Nanobody variants against an MmcQ/YjbR family DNA-binding protein

The surface this nanobody covers on its target, an MmcQ/YjbR family DNA-binding protein from Sutterellaceae, is mostly loop, with a few residues from strands and helices. It mixes nonpolar side chains with glutamines and acidic groups.

Target sequence: MIREDFFRMILDRFGIEPDYPFAGDFVTAVFRRKDNLKWFAIVMSVDAKKLKIGEYGELDIVNLKCTDEDREALSQTEVVLPAYHMNKKRWLSVILDEQEDFDEKLSELVQKSFNLTASQKKKSKLKTQSVVR

Starting nanobody: QLQLVETGGGLVKPGGSLRLSCVVSGFTVSIYARAWVRQAPGKELEWVSDIRQRFGKIYYADSVKGRFTISTDNAKNTLYLQMSSLKPEDTAVYYCARRRLDAPGDYRYWGQGTQVTVSS

Residues are numbered sequentially along each chain, not by an antibody scheme. All structures and outcomes here are computed, and none has been checked by experiment. Each variant is built on the current lead, the best design so far, and compared with it.

1. The binder's Ile31, in CDR1, rests against target Ile53, Glu78 and Ile95. What does tyrosine in place of Ile31 do to the predicted strength of the complex? It weakens it greatly, and the starting design remains the lead. The variant has no reliable modelled position, so its contacts are unknown. A bulky ring may not fit where the isoleucine sits.

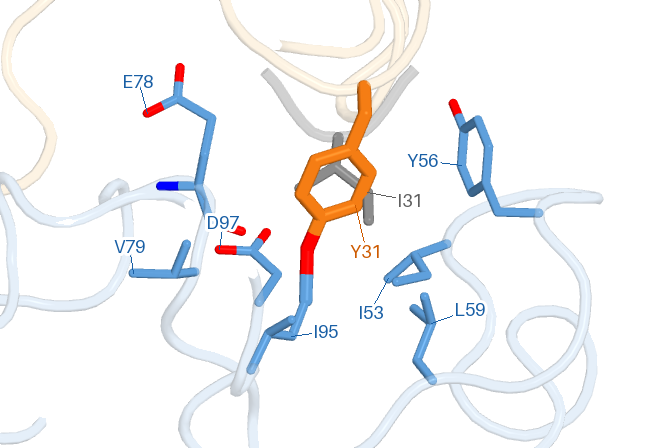
Tyrosine (orange) in place of Ile31 (gray), with target residues in blue, including Ile53, Glu78 and Ile95. Here and below, any dashes link polar atoms that lie close in one sampled model; only those that persist from model to model count as bonds in the text.

2. In CDR3, the binder's Asp102 lies against target Asp101, although both are negative. Is the variant with serine in place of Asp102 a predicted improvement over the current lead? No, it is a large step backward. No dependable bound arrangement emerges. Removing a charge repulsion would ordinarily help, so the contacts do not explain this result.

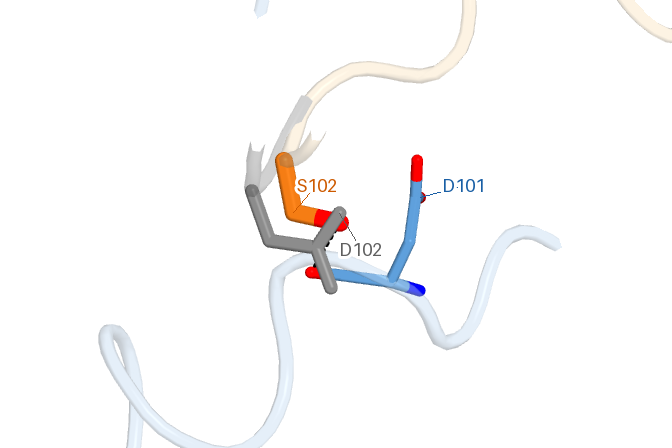
Serine in place of Asp102, with target Asp101.

3. The binder's Arg54, in CDR2, hydrogen-bonds to the backbone of target Thr77, Glu78 and Val80 and presses against Ile53 and Glu78. Should we expect serine in place of Arg54 to leave binding intact, or change it? The prediction is a change much for the worse. The variant cannot be placed with confidence. Serine is probably too short to reach the backbone that arginine holds.

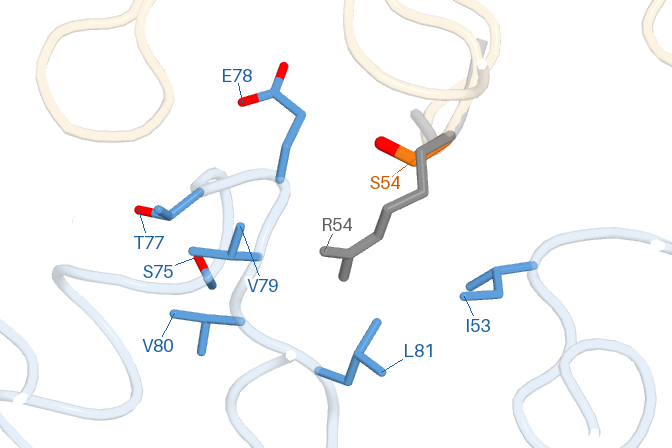
Serine in place of Arg54, laid onto the earlier design's pose, with target Ile53, Thr77, Glu78 and Val80.

4. Next along CDR2, Phe55 covers target Gln76, Thr77 and Glu78. Is the nanobody predicted to bind better with glutamate in place of Phe55? No, worse. How this variant sits on the target is uncertain. It likely suffers from losing a broad packing surface and from bringing negative charge near target Glu78.

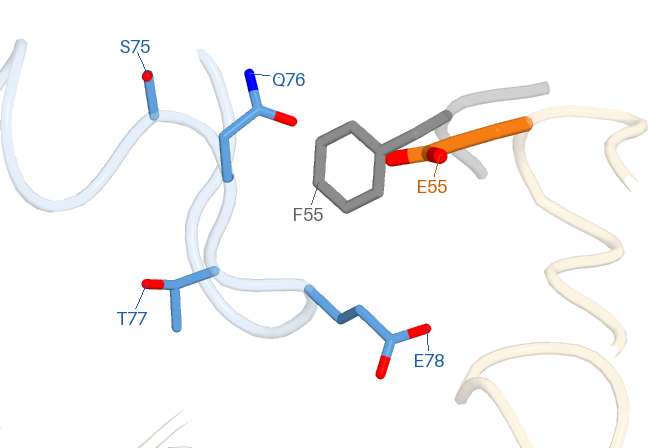
Glutamate in place of Phe55, with target Gln76, Thr77 and Glu78.

5. The binder's Ala33, in CDR1, only grazes target Glu78. What does lysine in place of Ala33 do to the computed strength of the complex? It weakens it. A salt bridge might seem within reach, but there is no trustworthy structure to show one. The position may lack room for a long side chain.

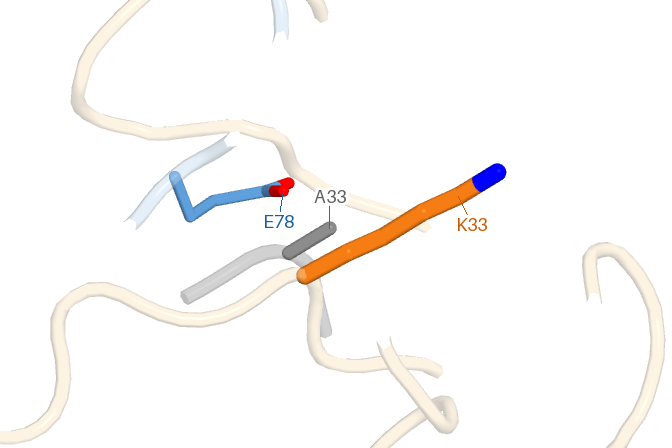
Lysine in place of Ala33, with target Glu78.

6. Tyr32 of CDR1 lies against target Val79 and Gln99 and hydrogen-bonds to Asp97. Is the variant with arginine in place of Tyr32 expected to improve on the current lead? No, it falls far behind, and the starting design still leads. Its placement is unresolved. A positive charge near target Asp97 apparently cannot substitute for the fit of the ring.

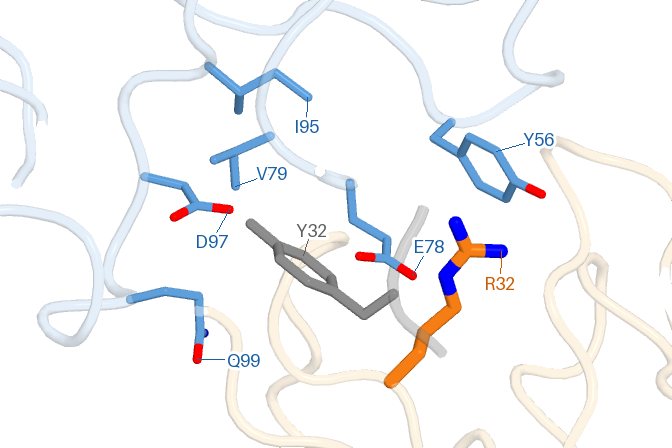
Arginine in place of Tyr32, laid onto the earlier design's pose, with target Val79, Asp97 and Gln99.

7. The binder's Arg108, in CDR3, brushes target Glu100 and Asp101. Should we expect alanine in place of Arg108 to preserve binding, or change it? Predicted binding changes for the better, and this variant becomes the current lead. Ala108 makes no lasting target contact. Elsewhere, the backbone of binder Gly26 hydrogen-bonds to target Gln99, binder Leu101 meets that same glutamine, and target Glu78 touches binder Tyr32 instead of Ile31. Trimming a long, little-used side chain may let the loops settle more closely.

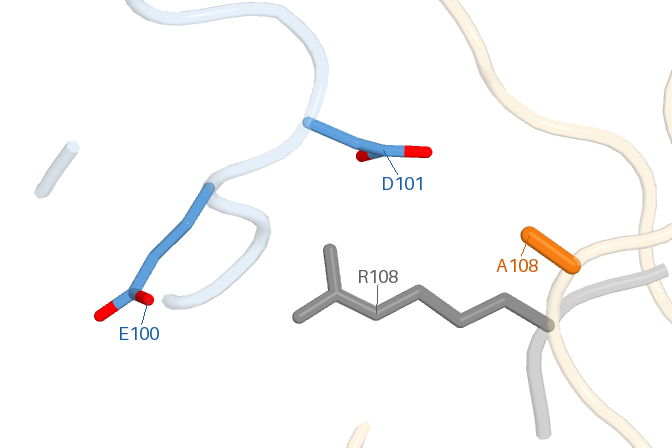
Alanine in place of Arg108, with target Glu100 and Asp101.

8. Binder Tyr32 now touches target Glu78, Val79 and Gln99 and hydrogen-bonds to Asp97. Arg52 of CDR2 forms a salt bridge with target Glu78 and a hydrogen bond to the backbone of Gln76. Is binding predicted to be better with phenylalanine in place of Tyr32 and serine in place of Arg52? No, worse, and neither is kept. Phe32 retains target Val79 and Gln99 but loses the bond to Asp97, while Ser52 offers only a hydrogen bond to Glu78. The bond from binder Gly26 also disappears. Lost polar contacts are a likely cause, though this variant cannot separate the replacements.

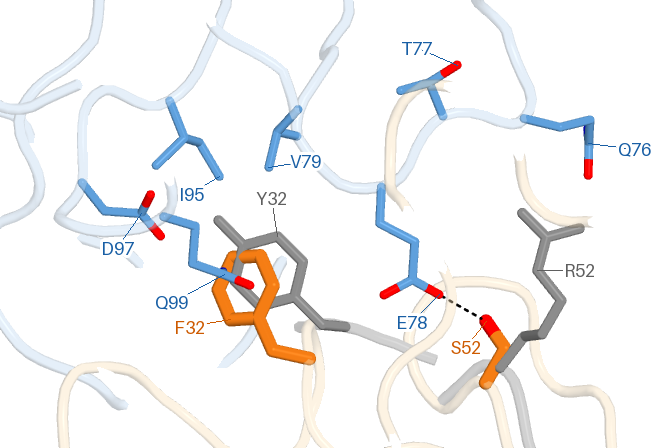
Phenylalanine in place of Tyr32 and serine in place of Arg52, with target Gln76, Glu78, Val79, Asp97 and Gln99.

9. In CDR1, Phe27 scarcely reaches target Gln99, and Thr28 leans on target Tyr56. What do asparagine in place of Phe27 and leucine in place of Thr28 do to the modelled strength of the complex? They strengthen it, and both join Ala108 in the current lead. Leu28 spans target Tyr56, Leu59 and Asp97, while Asn27 lightly touches Asp97 and Glu98. Binder Arg98 gains packing against target Gln99, although binder Gly26 loses its bond there. Leucine's wider nonpolar contact is a plausible reason, but either replacement could be responsible.

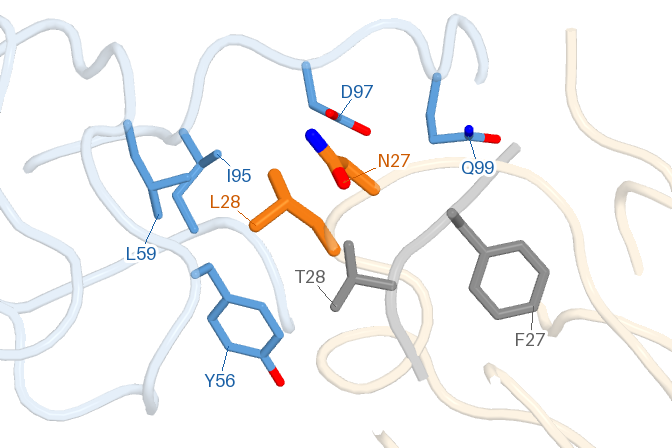
Asparagine in place of Phe27 and leucine in place of Thr28, with target Tyr56, Leu59, Asp97 and Gln99.

10. Ser30 of CDR1 touches target Tyr56 and hydrogen-bonds to it. Is the variant with methionine in place of Ser30 a predicted improvement over the current lead? No, it is on par, so serine stays. Met30 lies against the same tyrosine without the hydrogen bond. Its larger nonpolar surface may roughly repay that loss.

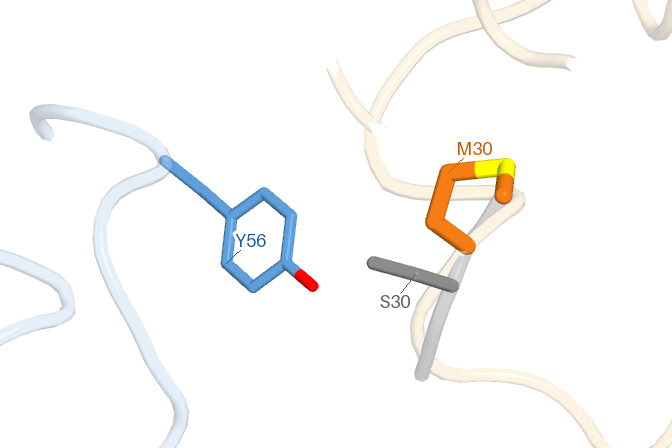
Methionine in place of Ser30, with target Tyr56.

11. The binder's Leu28 contacts target Tyr56, Leu59 and Asp97. Should we expect isoleucine in place of Leu28 to leave binding intact, or alter it? Predicted binding is left intact, and the lead keeps leucine. Ile28 meets the same residues, with small shifts elsewhere. This patch seems to accept either shape of branched nonpolar side chain.

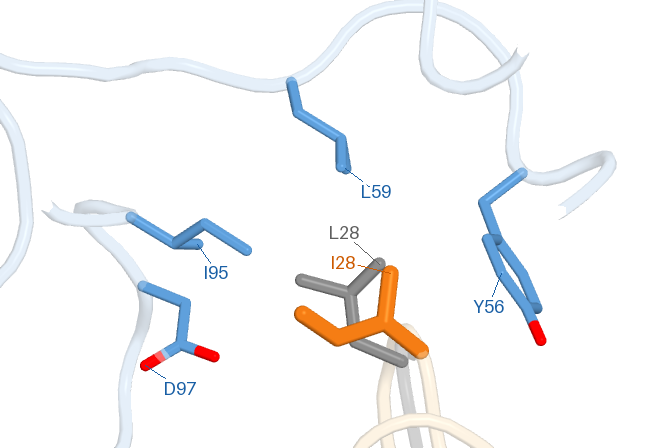
Isoleucine in place of Leu28, with target Tyr56, Leu59, Ile95 and Asp97.

12. In the current lead, Tyr109 of CDR3 makes only glancing contact with target Gln99 and Glu100. Is the nanobody expected to bind better with serine in place of Tyr109? Yes, better, and the variant takes the lead. Ser109 has no persistent target contact, and the gains appear in CDR1. There Asn27 hydrogen-bonds to target Asp97, the Ser30 backbone bonds to target Tyr56, and Ile31 shifts from target Tyr56 to Ile53. Removing a peripheral ring may allow CDR1 to seat more snugly.

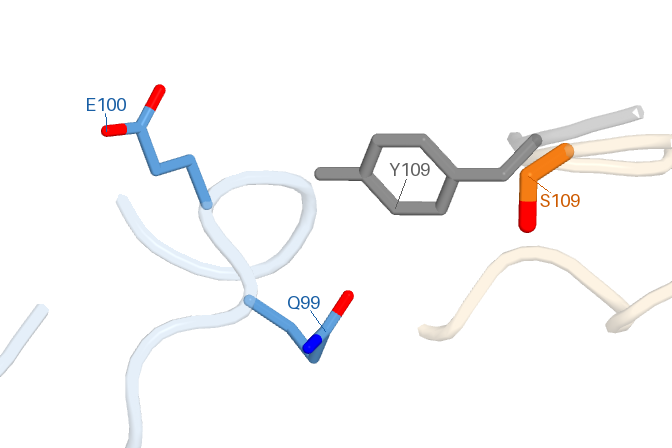
Serine in place of Tyr109, with target Gln99 and Glu100.

13. Binder Ala33 still just skims target Glu78. What does tyrosine in place of Ala33 do to the predicted strength of the complex? It weakens it sharply, so alanine stays. Tyr33 finds no stable partner on the target. Binder Asn74 gains contact with target Tyr56, but binder Asn27 loses its bond to Asp97, and binder Arg54 and Phe55 lose packing on target Glu78 and Thr77, respectively. Taken with the lysine variant, this suggests that bulk here disturbs the surrounding fit.

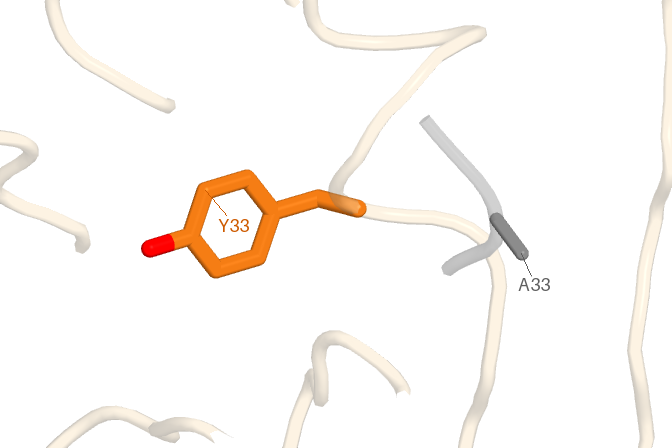
Tyrosine in place of Ala33, with the old binder laid onto the new pose and no target residue near enough to draw.

14. Binder Asp102 remains against the like-charged target Asp101. Is the variant with leucine in place of Asp102 a predicted improvement over the current lead? No, it is a step backward. Leu102 reaches target Phe102 and Lys105, but CDR1 contacts rearrange, with binder Asn27 and Leu28 both letting go of target Asp97. Since serine also fares poorly, aspartate may help shape CDR3, though the contacts do not establish this.

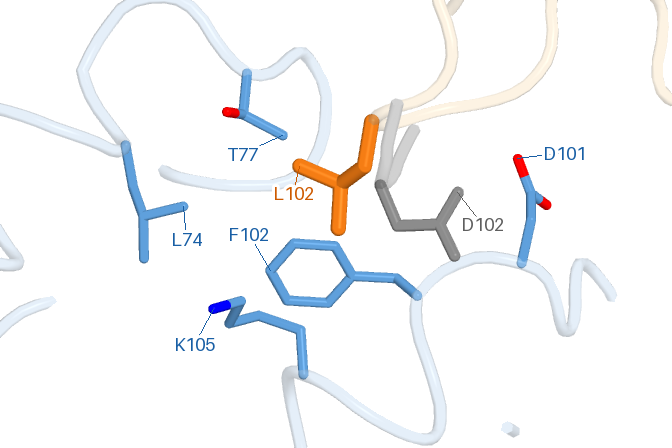
Leucine in place of Asp102, with target Asp101, Phe102 and Lys105.

15. Binder Arg52 pairs with target Glu78 and hydrogen-bonds to the backbone of Gln76. Is binding predicted to be better with serine in place of Arg52 on its own? No, worse, and arginine stays. Ser52 hardly reaches target Glu78, and binder Arg54 loses contact with target Ile53. New packing by binder Phe55 and Leu101 does not compensate, so arginine's reach and charge probably matter. This replacement could account for the decline in variant 8, leaving the effect of phenylalanine at binder position 32 unsettled.

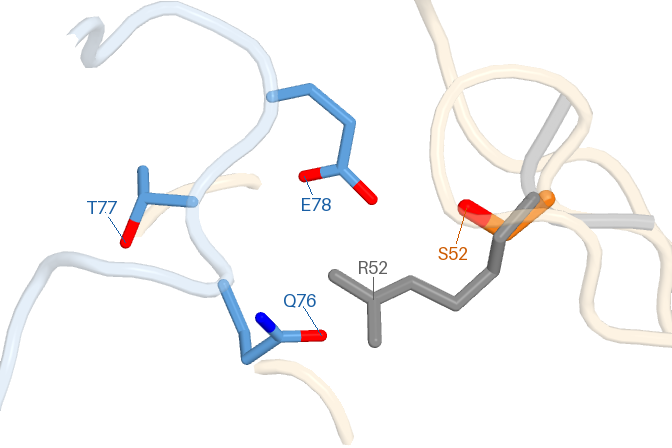
Serine in place of Arg52, with target Gln76, Thr77 and Glu78.

The best design overall is variant 12, which carries asparagine in place of Phe27, leucine in place of Thr28, alanine in place of Arg108 and serine in place of Tyr109. Its interface is modelled with confidence, and its predicted binding is far better than that of the start.

Final nanobody: QLQLVETGGGLVKPGGSLRLSCVVSGNLVSIYARAWVRQAPGKELEWVSDIRQRFGKIYYADSVKGRFTISTDNAKNTLYLQMSSLKPEDTAVYYCARRRLDAPGDYASWGQGTQVTVSS

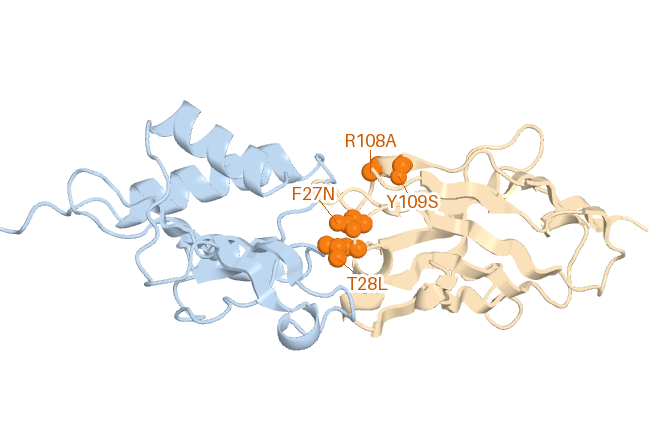
The whole final complex, with the target pale blue, the binder pale orange and the side chains that differ from the start as orange spheres.

The predictions favor a binder that holds the target loop from Gln76 to Val80 with CDR2. Long, positive Arg52 and Arg54 engage target Glu78 and the nearby backbone, and aromatic Phe55 covers the loop. In CDR3, Arg98 and Leu101 engage the target around Gln99, Asp101 and Phe102, though no variant tests them. Binder Asp102 is preferred to serine or leucine despite its acidic neighbor.

In CDR1, the predictions favor isoleucine at 31 against target Ile53 and tyrosine at 32 against target Val79, Asp97 and Gln99. Leucine or isoleucine at 28, accompanied by Asn27, suits the patch around target Tyr56 and Leu59, while binder position 30 accepts serine or methionine.

Small side chains are favored at binder positions 33, 108 and 109. The changes to avoid are added bulk at 31 or 33, shortening the CDR2 arginines, and an acid at 55. Charge matching alone is a poor guide on this surface, since lysine at binder position 33 and arginine at 32 both lower predicted binding despite the target's acidic groups nearby.